Student: The target is a DUF2845 domain-containing protein from an unclassified Acinetobacter.

Target sequence: MKYLIFGVILAFCTTAYAANDSRSVRSPDGVIVILGDSRQKVLDAFRRDRPISVNNYFLDDGRVYGRATDYVYQVDNSNYTITVLRERVYRISWERR

Starting minibinder: QPEYEDLFASITRSPDDDGITFEFEARDGRRFRARLRRDGTATLTAVGEDLDNVDEAFLRFINRRARELAAQ

The predicted pose of the binder on its target:
């Protein structure tokens, strides 16, 4: 009894909310962007779309480091964050709006 | 690099629930914000300046220094 209640409380506290990882995104113009694509490929794929935000920073996540830019675009009902690190797409993530 | 250490006038620490933020002020007035998250990720931004204008070796030094200060 005691251990069951304790375990349930701890499990419940862990249920929010990484963005979902993806290896690709299809732009509204129908262009596919994948991991490893250039920054210019991202800009071209979304040339008719205004990004929700663009954030420049220096990233160090313990595995990689370098100059990074997050481009956030709305695609359908989701916000896609395309992280460009050292001029190449390093991560694509999305979160339902 | 020891010469980069001489470039700072102040370093301010601001902890919160998700991590620690350090604000570095260089003697020349440039300001940098280092955010260290609990998962070990560090992000560094410049205040009022484009990071592209800052030498990468200096950015790497600030990042390393922030991690050292966080470890106390």
């Amino acid at each position: 009894m005691k251990y069951l209640i304790f375990g349930v409380i701890l499990a419940f506290c862990t249920t929010a909310y990484a963005a979902n990882d993806s290896r690709s995104v299809r732009s509204p113009d129908g262009v596919i962007v994948i991991l490893g694509d250039s920054r210019q490929k991202v800009l071209d794929a979304f040339r008719r779309d205004r990004p929700i935000s663009v954030n420049n920073y220096f990233l160090d996540d313990g595995r990689v480091y370098g100059r990074a830019t997050d481009y956030v675009y709305q695609v359908d009902n989701s916000n896609y964050t395309i992280t460009v690190l050292r001029e190449r797409v390093y991560r694509i993530s999305w979160e339902r709006r | 690099q020891p010469e980069y250490e001489d470039l700072f006038a102040s370093i301010t620490r601001s902890p919160d629930d998700d991590g620690i933020t350090f604000e570095f002020e260089a003697r020349d007035g440039r300001r940098f914000r280092a955010r260290l998250r609990r998962d070990g990720t560090a992000t560094l931004t410049a205040v009022g300046e484009d990071l592209d204008n800052v030498d990468e070796a200096f950015l790497r030094f600030i990042n390393r220094r922030a991690r050292e200060l966080a470890a106390q």

The structures and effects discussed here come from a computational model, so they are plausible predictions that no experiment has checked.

What does R67P do to the binder?

Tutor: Computed binding goes down sharply. The binder's Arg67, in the first helix, forms a salt bridge with the target's Asp60 and a hydrogen bond to its backbone. Proline can do neither and tends to break helices, which may be why the mutant has no reliable binding position. The starting design remains the baseline.

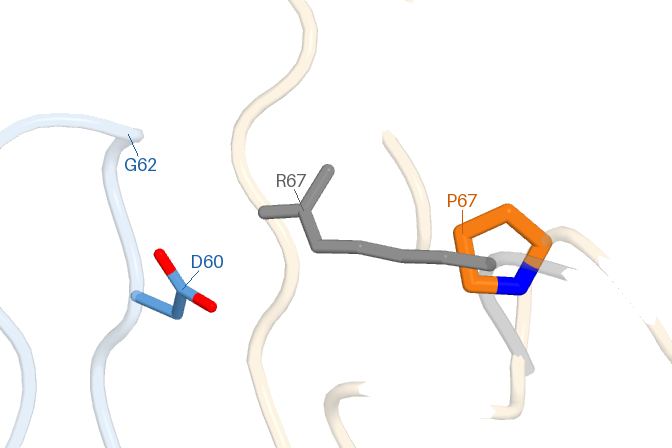
R67P near the target's Asp60 and Gly62, with the mutant overlaid on the baseline pose, the old side chain gray, the new one orange and target residues blue. Only one of the repeated predictions is pictured each time, with dashes for its possible hydrogen bonds; the discussion ignores those that don't recur across predictions.

Student: What about L44F with E56D?

Tutor: The pair is predicted to impair binding severely, leaving no dependable pose. The binder's Leu44, on strand 4, hydrogen-bonds backbone to backbone with the target's Phe58 and rests against its ring. The binder's helical Glu56 touches that ring too and forms a salt bridge with the target's Arg86. Phenylalanine may be too bulky, or aspartate too short.

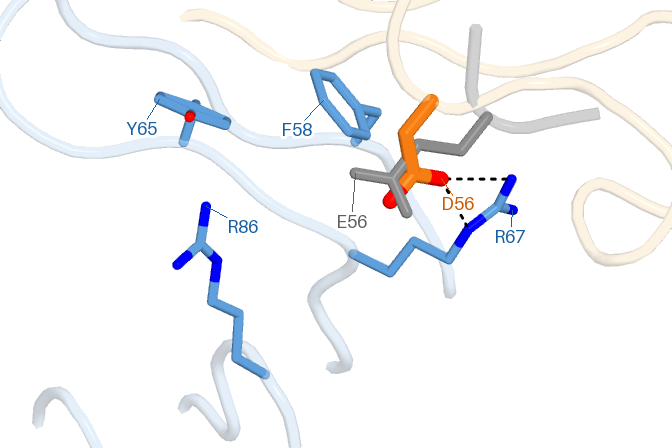
E56D with the target's Phe58, Tyr65, Arg67 and Arg86.

Student: And L59Y with R60V?

Tutor: Computed binding drops. In the binder's helix, position 59 still meets the target's Phe58, and position 60 still meets Phe58 and Tyr65. The partners are unchanged, so the contacts do not explain the loss.

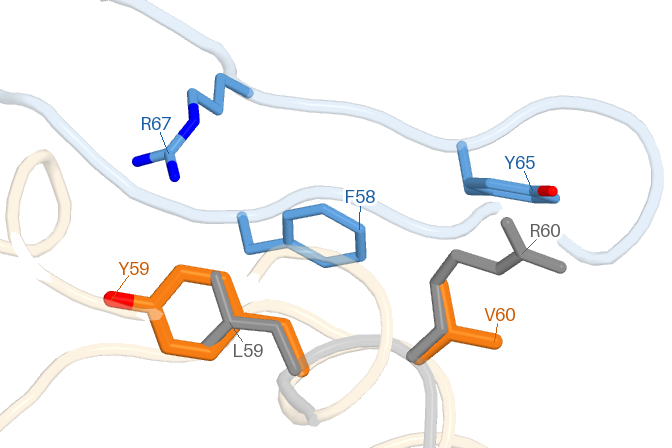
R60V and L59Y near the target's Phe58, Tyr65 and Arg67, with the old binder overlaid on the new pose.

Student: How do L44R and L51V fare together?

Tutor: Predicted binding falls steeply, and the complex cannot be placed with confidence. In the baseline, the binder's loop residue Leu51 lies against the target's Tyr57, and its backbone hydrogen-bonds to the target's Arg67. Valine has less reach, while arginine at binder position 44 brings charge to a hydrophobic contact. Either could be responsible.

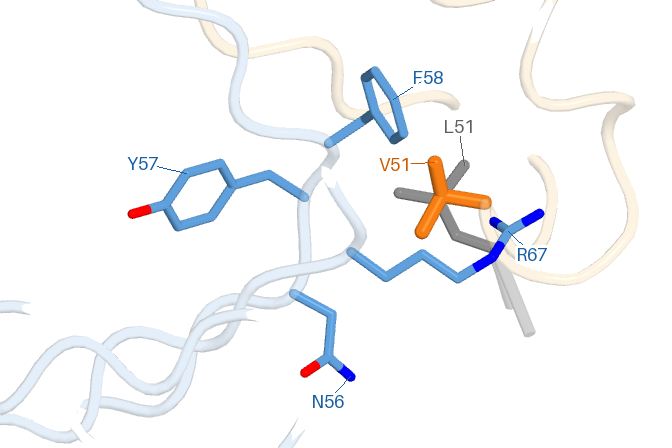
L51V with the target's Asn56, Tyr57, Phe58 and Arg67.

Student: What happens with S14D and L59M?

Tutor: Computed binding goes up, and this mutant becomes the baseline. Binder position 14, on strand 1, has no lasting target contact either way. Met59 keeps leucine's contact with the target's Phe58, and its flexible chain may fit the ring better, though the mutations cannot be credited separately.

Nearby, the binder's Leu51 gains contact with Phe58 while Leu44 loses it, and the binder's Thr41 meets the target's Leu59. The binder's Arg37 also nears the target's Arg91, a potential repulsion.

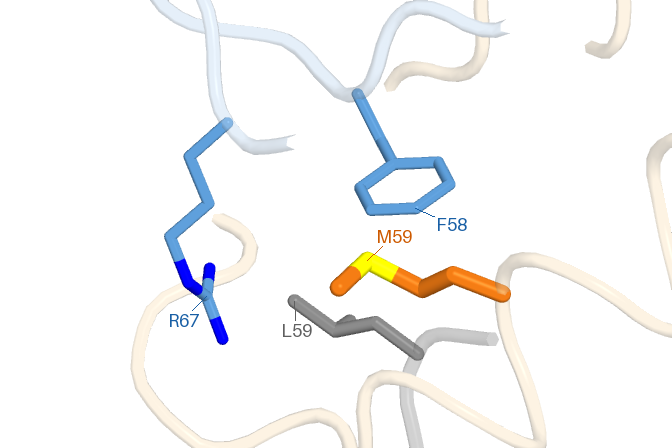
L59M with the target's Phe58 and Arg67.

Student: What does D52E do?

Tutor: Computed binding stays about level, so the baseline stands. This binder loop residue only grazes the target's Arg67 as either acid, and the extra length yields no salt bridge.

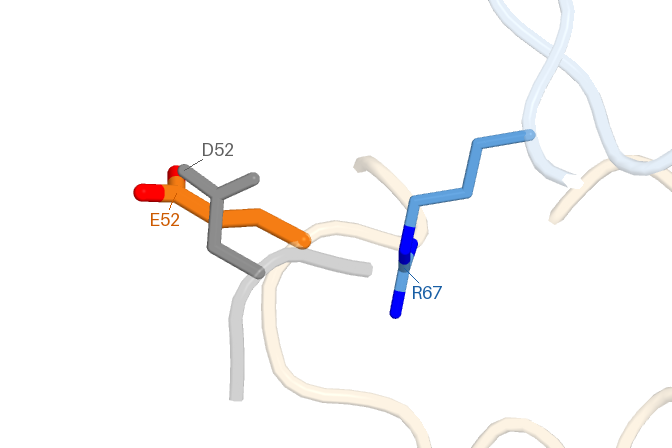
D52E beside the target's Arg67.

Student: And T43S?

Tutor: Predicted binding is essentially unchanged, and the mutation is not kept. On the binder's strand 4, serine lies against the target's Tyr57 as threonine does, suggesting that the methyl group matters little. The binder's Asn63 also gains contact with the target's Asp60, without evident benefit.

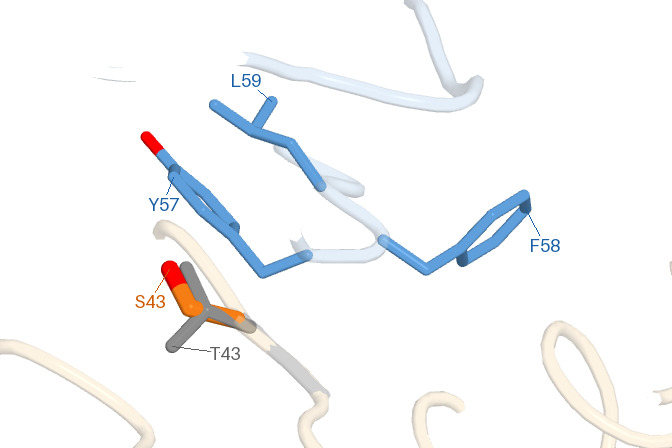
T43S with the target's Tyr57, Phe58 and Leu59.

Student: What about N63V?

Tutor: It is predicted to improve binding, and joins the baseline. The binder's helical Asn63 only brushes the target's Phe58 and Asp60, whereas valine sits against both. A compact nonpolar side chain probably suits the aromatic ring better than a polar amide. The binder's Leu44 also regains contact with Phe58, while its Thr41 loses contact with the target's Leu59.

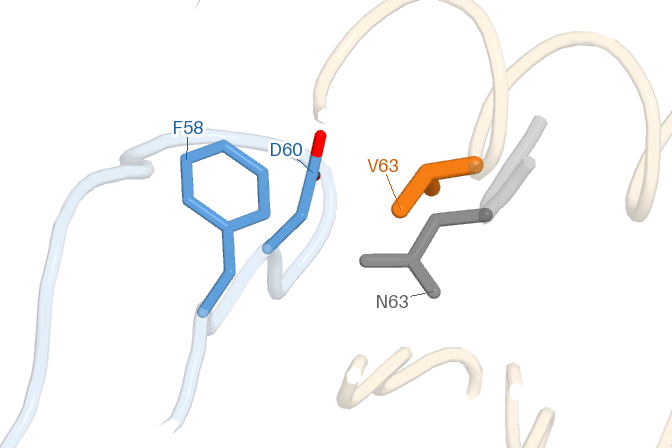
N63V with the target's Phe58 and Asp60.

Student: How about L44A with V54N?

Tutor: Computed binding goes down. The binder's Ala44 keeps the backbone hydrogen bond to the target's Phe58 but loses the side-chain contact, a plausible cost. In the binder's loop, Asn54 preserves valine's backbone bond to the target's Arg67, though it may contribute to the loss in other ways. New contacts from the binder's Thr45 to the target's Tyr57, and a salt bridge from the binder's Asp52 to the target's Arg67, do not compensate.

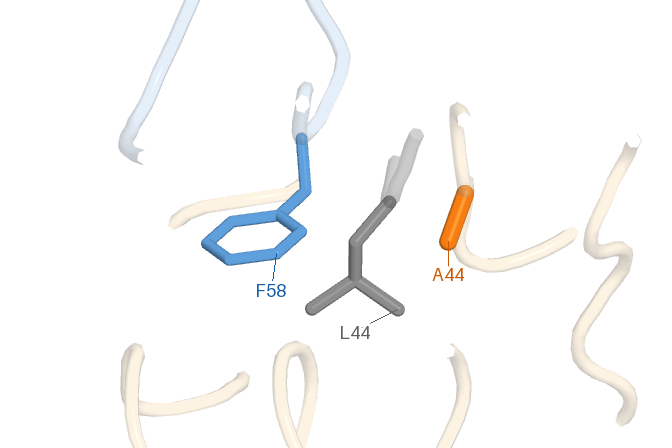
L44A beside the target's Phe58.

Student: And L44Q alone?

Tutor: This is predicted to impair binding greatly. Glutamine retains both the backbone bond and the side-chain contact with the target's Phe58, and the binder's Thr45 gains contact with the target's Tyr57. The contacts alone therefore do not explain it. Burying a polar amide is probably costly, and the mutants at this position together suggest a need for leucine's size and hydrophobicity.

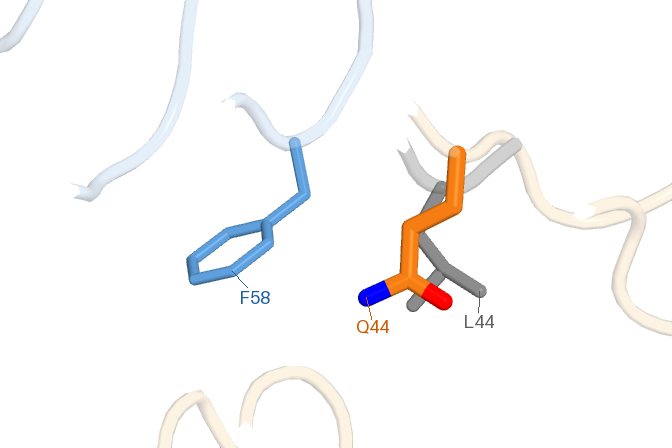
L44Q beside the target's Phe58.

Student: What comes of E56L with M59E?

Tutor: Binding weakens in the prediction. The binder's Leu56 keeps glutamate's contact with the target's Phe58 but loses the one with Tyr65. The binder's Glu59 still touches Phe58 and, like the binder's Asp52, gains a salt bridge to the target's Arg67. The lost tyrosine contact, or a charge beside the Phe58 ring, may outweigh those gains.

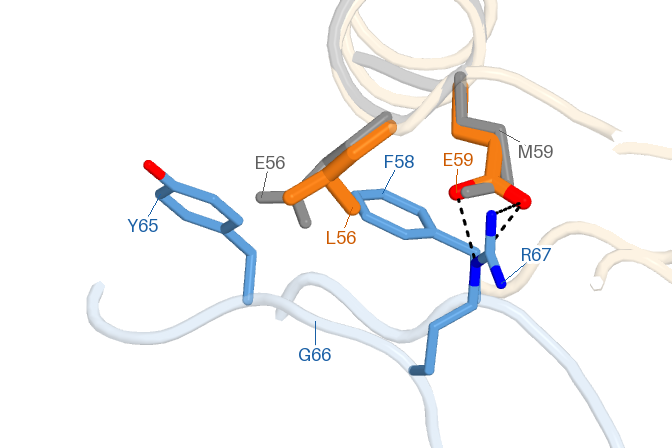
E56L and M59E near the target's Phe58, Tyr65, Gly66 and Arg67, with the old binder overlaid on the new pose.

Student: What about T43D with M59L?

Tutor: Computed binding declines. The binder's Asp43 still meets the target's Tyr57, and the restored leucine still meets Phe58. The binder's Thr41 and Thr45 even gain contacts with the target's Leu59 and Tyr57, respectively. Aspartate may suit a strand and an aromatic neighbor poorly, or methionine may be missed, but the contacts cannot tell us which.

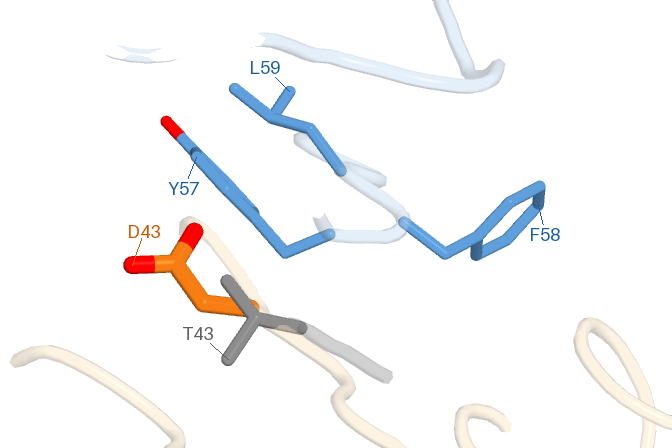
T43D with the target's Tyr57, Phe58 and Leu59.

Student: What is the effect of T41H?

Tutor: The mutation is predicted to impair binding. On strand 4, the binder's Thr41 skims the target's Leu59, Asp60 and Asp61, while histidine presses against Asp61. The binder's Thr45 gains contact with the target's Tyr57, but its Val63 loses contact with the target's Phe58. The bulkier side chain may shift the binder away from a better fit.

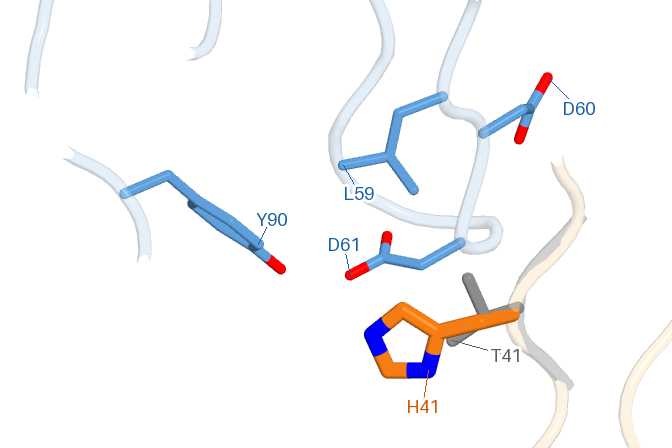
T41H with the target's Leu59, Asp60, Asp61 and Tyr90.

Student: And T45V with E49A?

Tutor: Computed binding rises, making this the new baseline. The binder's Thr45, on strand 4, has only glancing contact with the target's Asn56 and Tyr57, while valine settles against Tyr57. Swapping a hydroxyl for a methyl keeps the branched shape that strands favor and likely suits the ring. Binder loop position 49 makes no stable target contact before or after, but an indirect contribution remains possible.

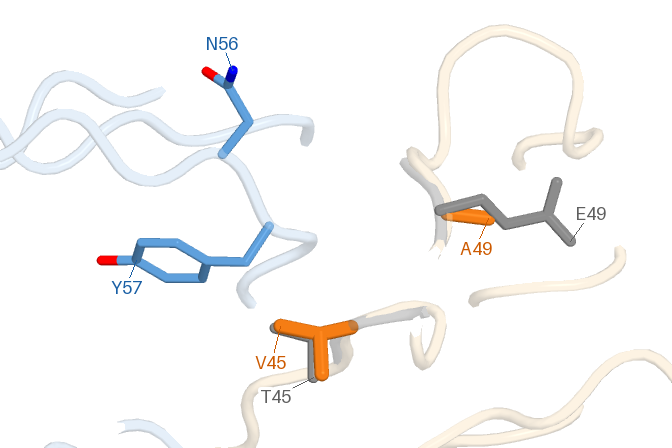
T45V and E49A near the target's Asn56 and Tyr57, with the old binder overlaid on the new pose.

Student: How do A42M and D52W fare?

Tutor: They lower computed binding. The binder's Met42 keeps alanine's backbone hydrogen bond with the target's Asp60. Its Trp52 lies against the target's Asn56 and Arg67, and its Glu56 gains a salt bridge to that arginine. However, the binder's Leu51 loses its backbone bond to the same arginine, and Glu56 loses contact with the target's Tyr65. Added bulk at either site may disturb the fit.

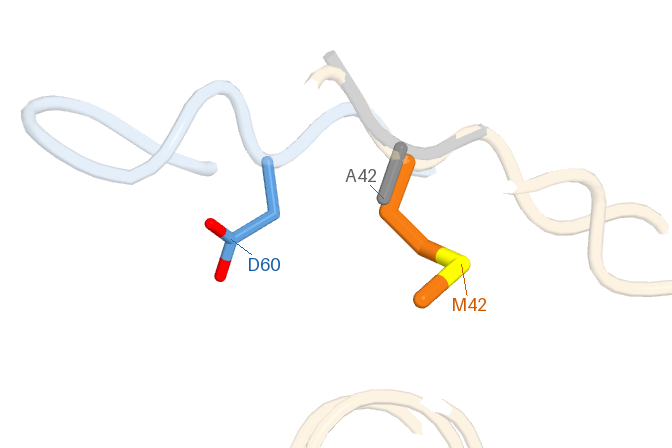
A42M beside the target's Asp60.

Student: What about R35I with M59F?

Tutor: Computed binding goes down steeply. Binder position 35, on strand 3, has no persistent target contact either way, and Phe59 still touches the target's Phe58. The binder's Val45 loses the target's Tyr57 and its Leu51 loses Phe58, while Thr41 and Leu51 gain the target's Asp61 and Asn56, respectively. A rigid ring may crowd the site, consistent with the earlier tyrosine mutant, though an effect of R35I on the fold cannot be excluded.

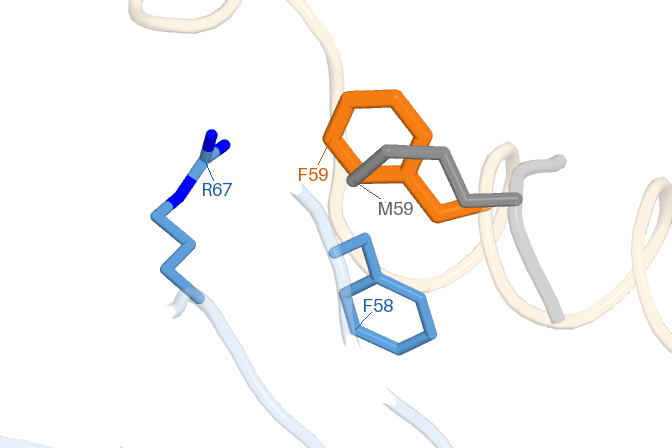
M59F with the target's Phe58 and Arg67.

Student: Which design is best overall, and what does this target want?

Tutor: The best carries S14D, T45V, E49A, L59M and N63V. Its predicted binding is far better than the starting design's, and its interface is modeled with confidence.

Final sequence: QPEYEDLFASITRDPDDDGITFEFEARDGRRFRARLRRDGTATLVAVGADLDNVDEAFMRFIVRRARELAAQ

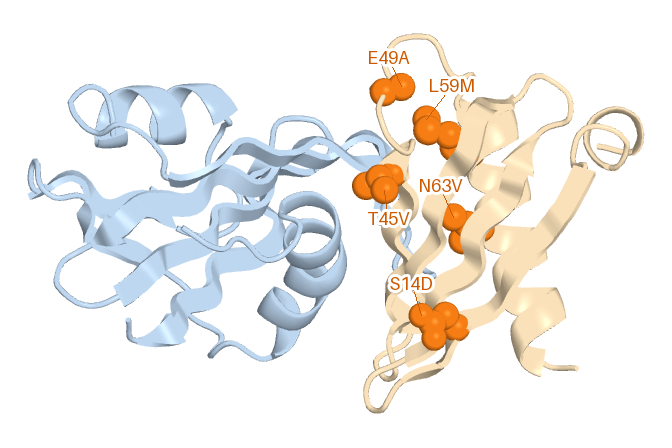
The final complex, with the target pale blue, the binder pale orange and side chains that differ from the start as orange spheres.

The predictions favor a binder strand paired with the target's strand, through backbone bonds from binder Ala42 and Leu44 to target Asp60 and Phe58. They favor surrounding Phe58 with moderately sized hydrophobic side chains: the binder's Leu44, Leu51, Met59 and Val63. The target's Tyr57 is served by binder Leu51, Val45 and a small threonine or serine at 43.

Polar contacts complete the modeled interface. Binder Arg67 pairs with target Asp60, binder Glu56 pairs with target Arg86, and binder Arg60 hydrogen-bonds to target Tyr65, with both Glu56 and Arg60 also lying against Phe58 and Tyr65. The backbone at binder positions 51 and 54 holds the target's Arg67.

In the binder, the predictions argue against proline at 67, glutamine at 44 and histidine at 41. Less certainly, since these came in paired mutations, they disfavor other replacements at 44 and 56, aromatic or acidic side chains at 59, and added bulk at 42 or 52. Extra salt bridges to the target's Arg67 do not make up for poorer predicted packing around Phe58 and Tyr65.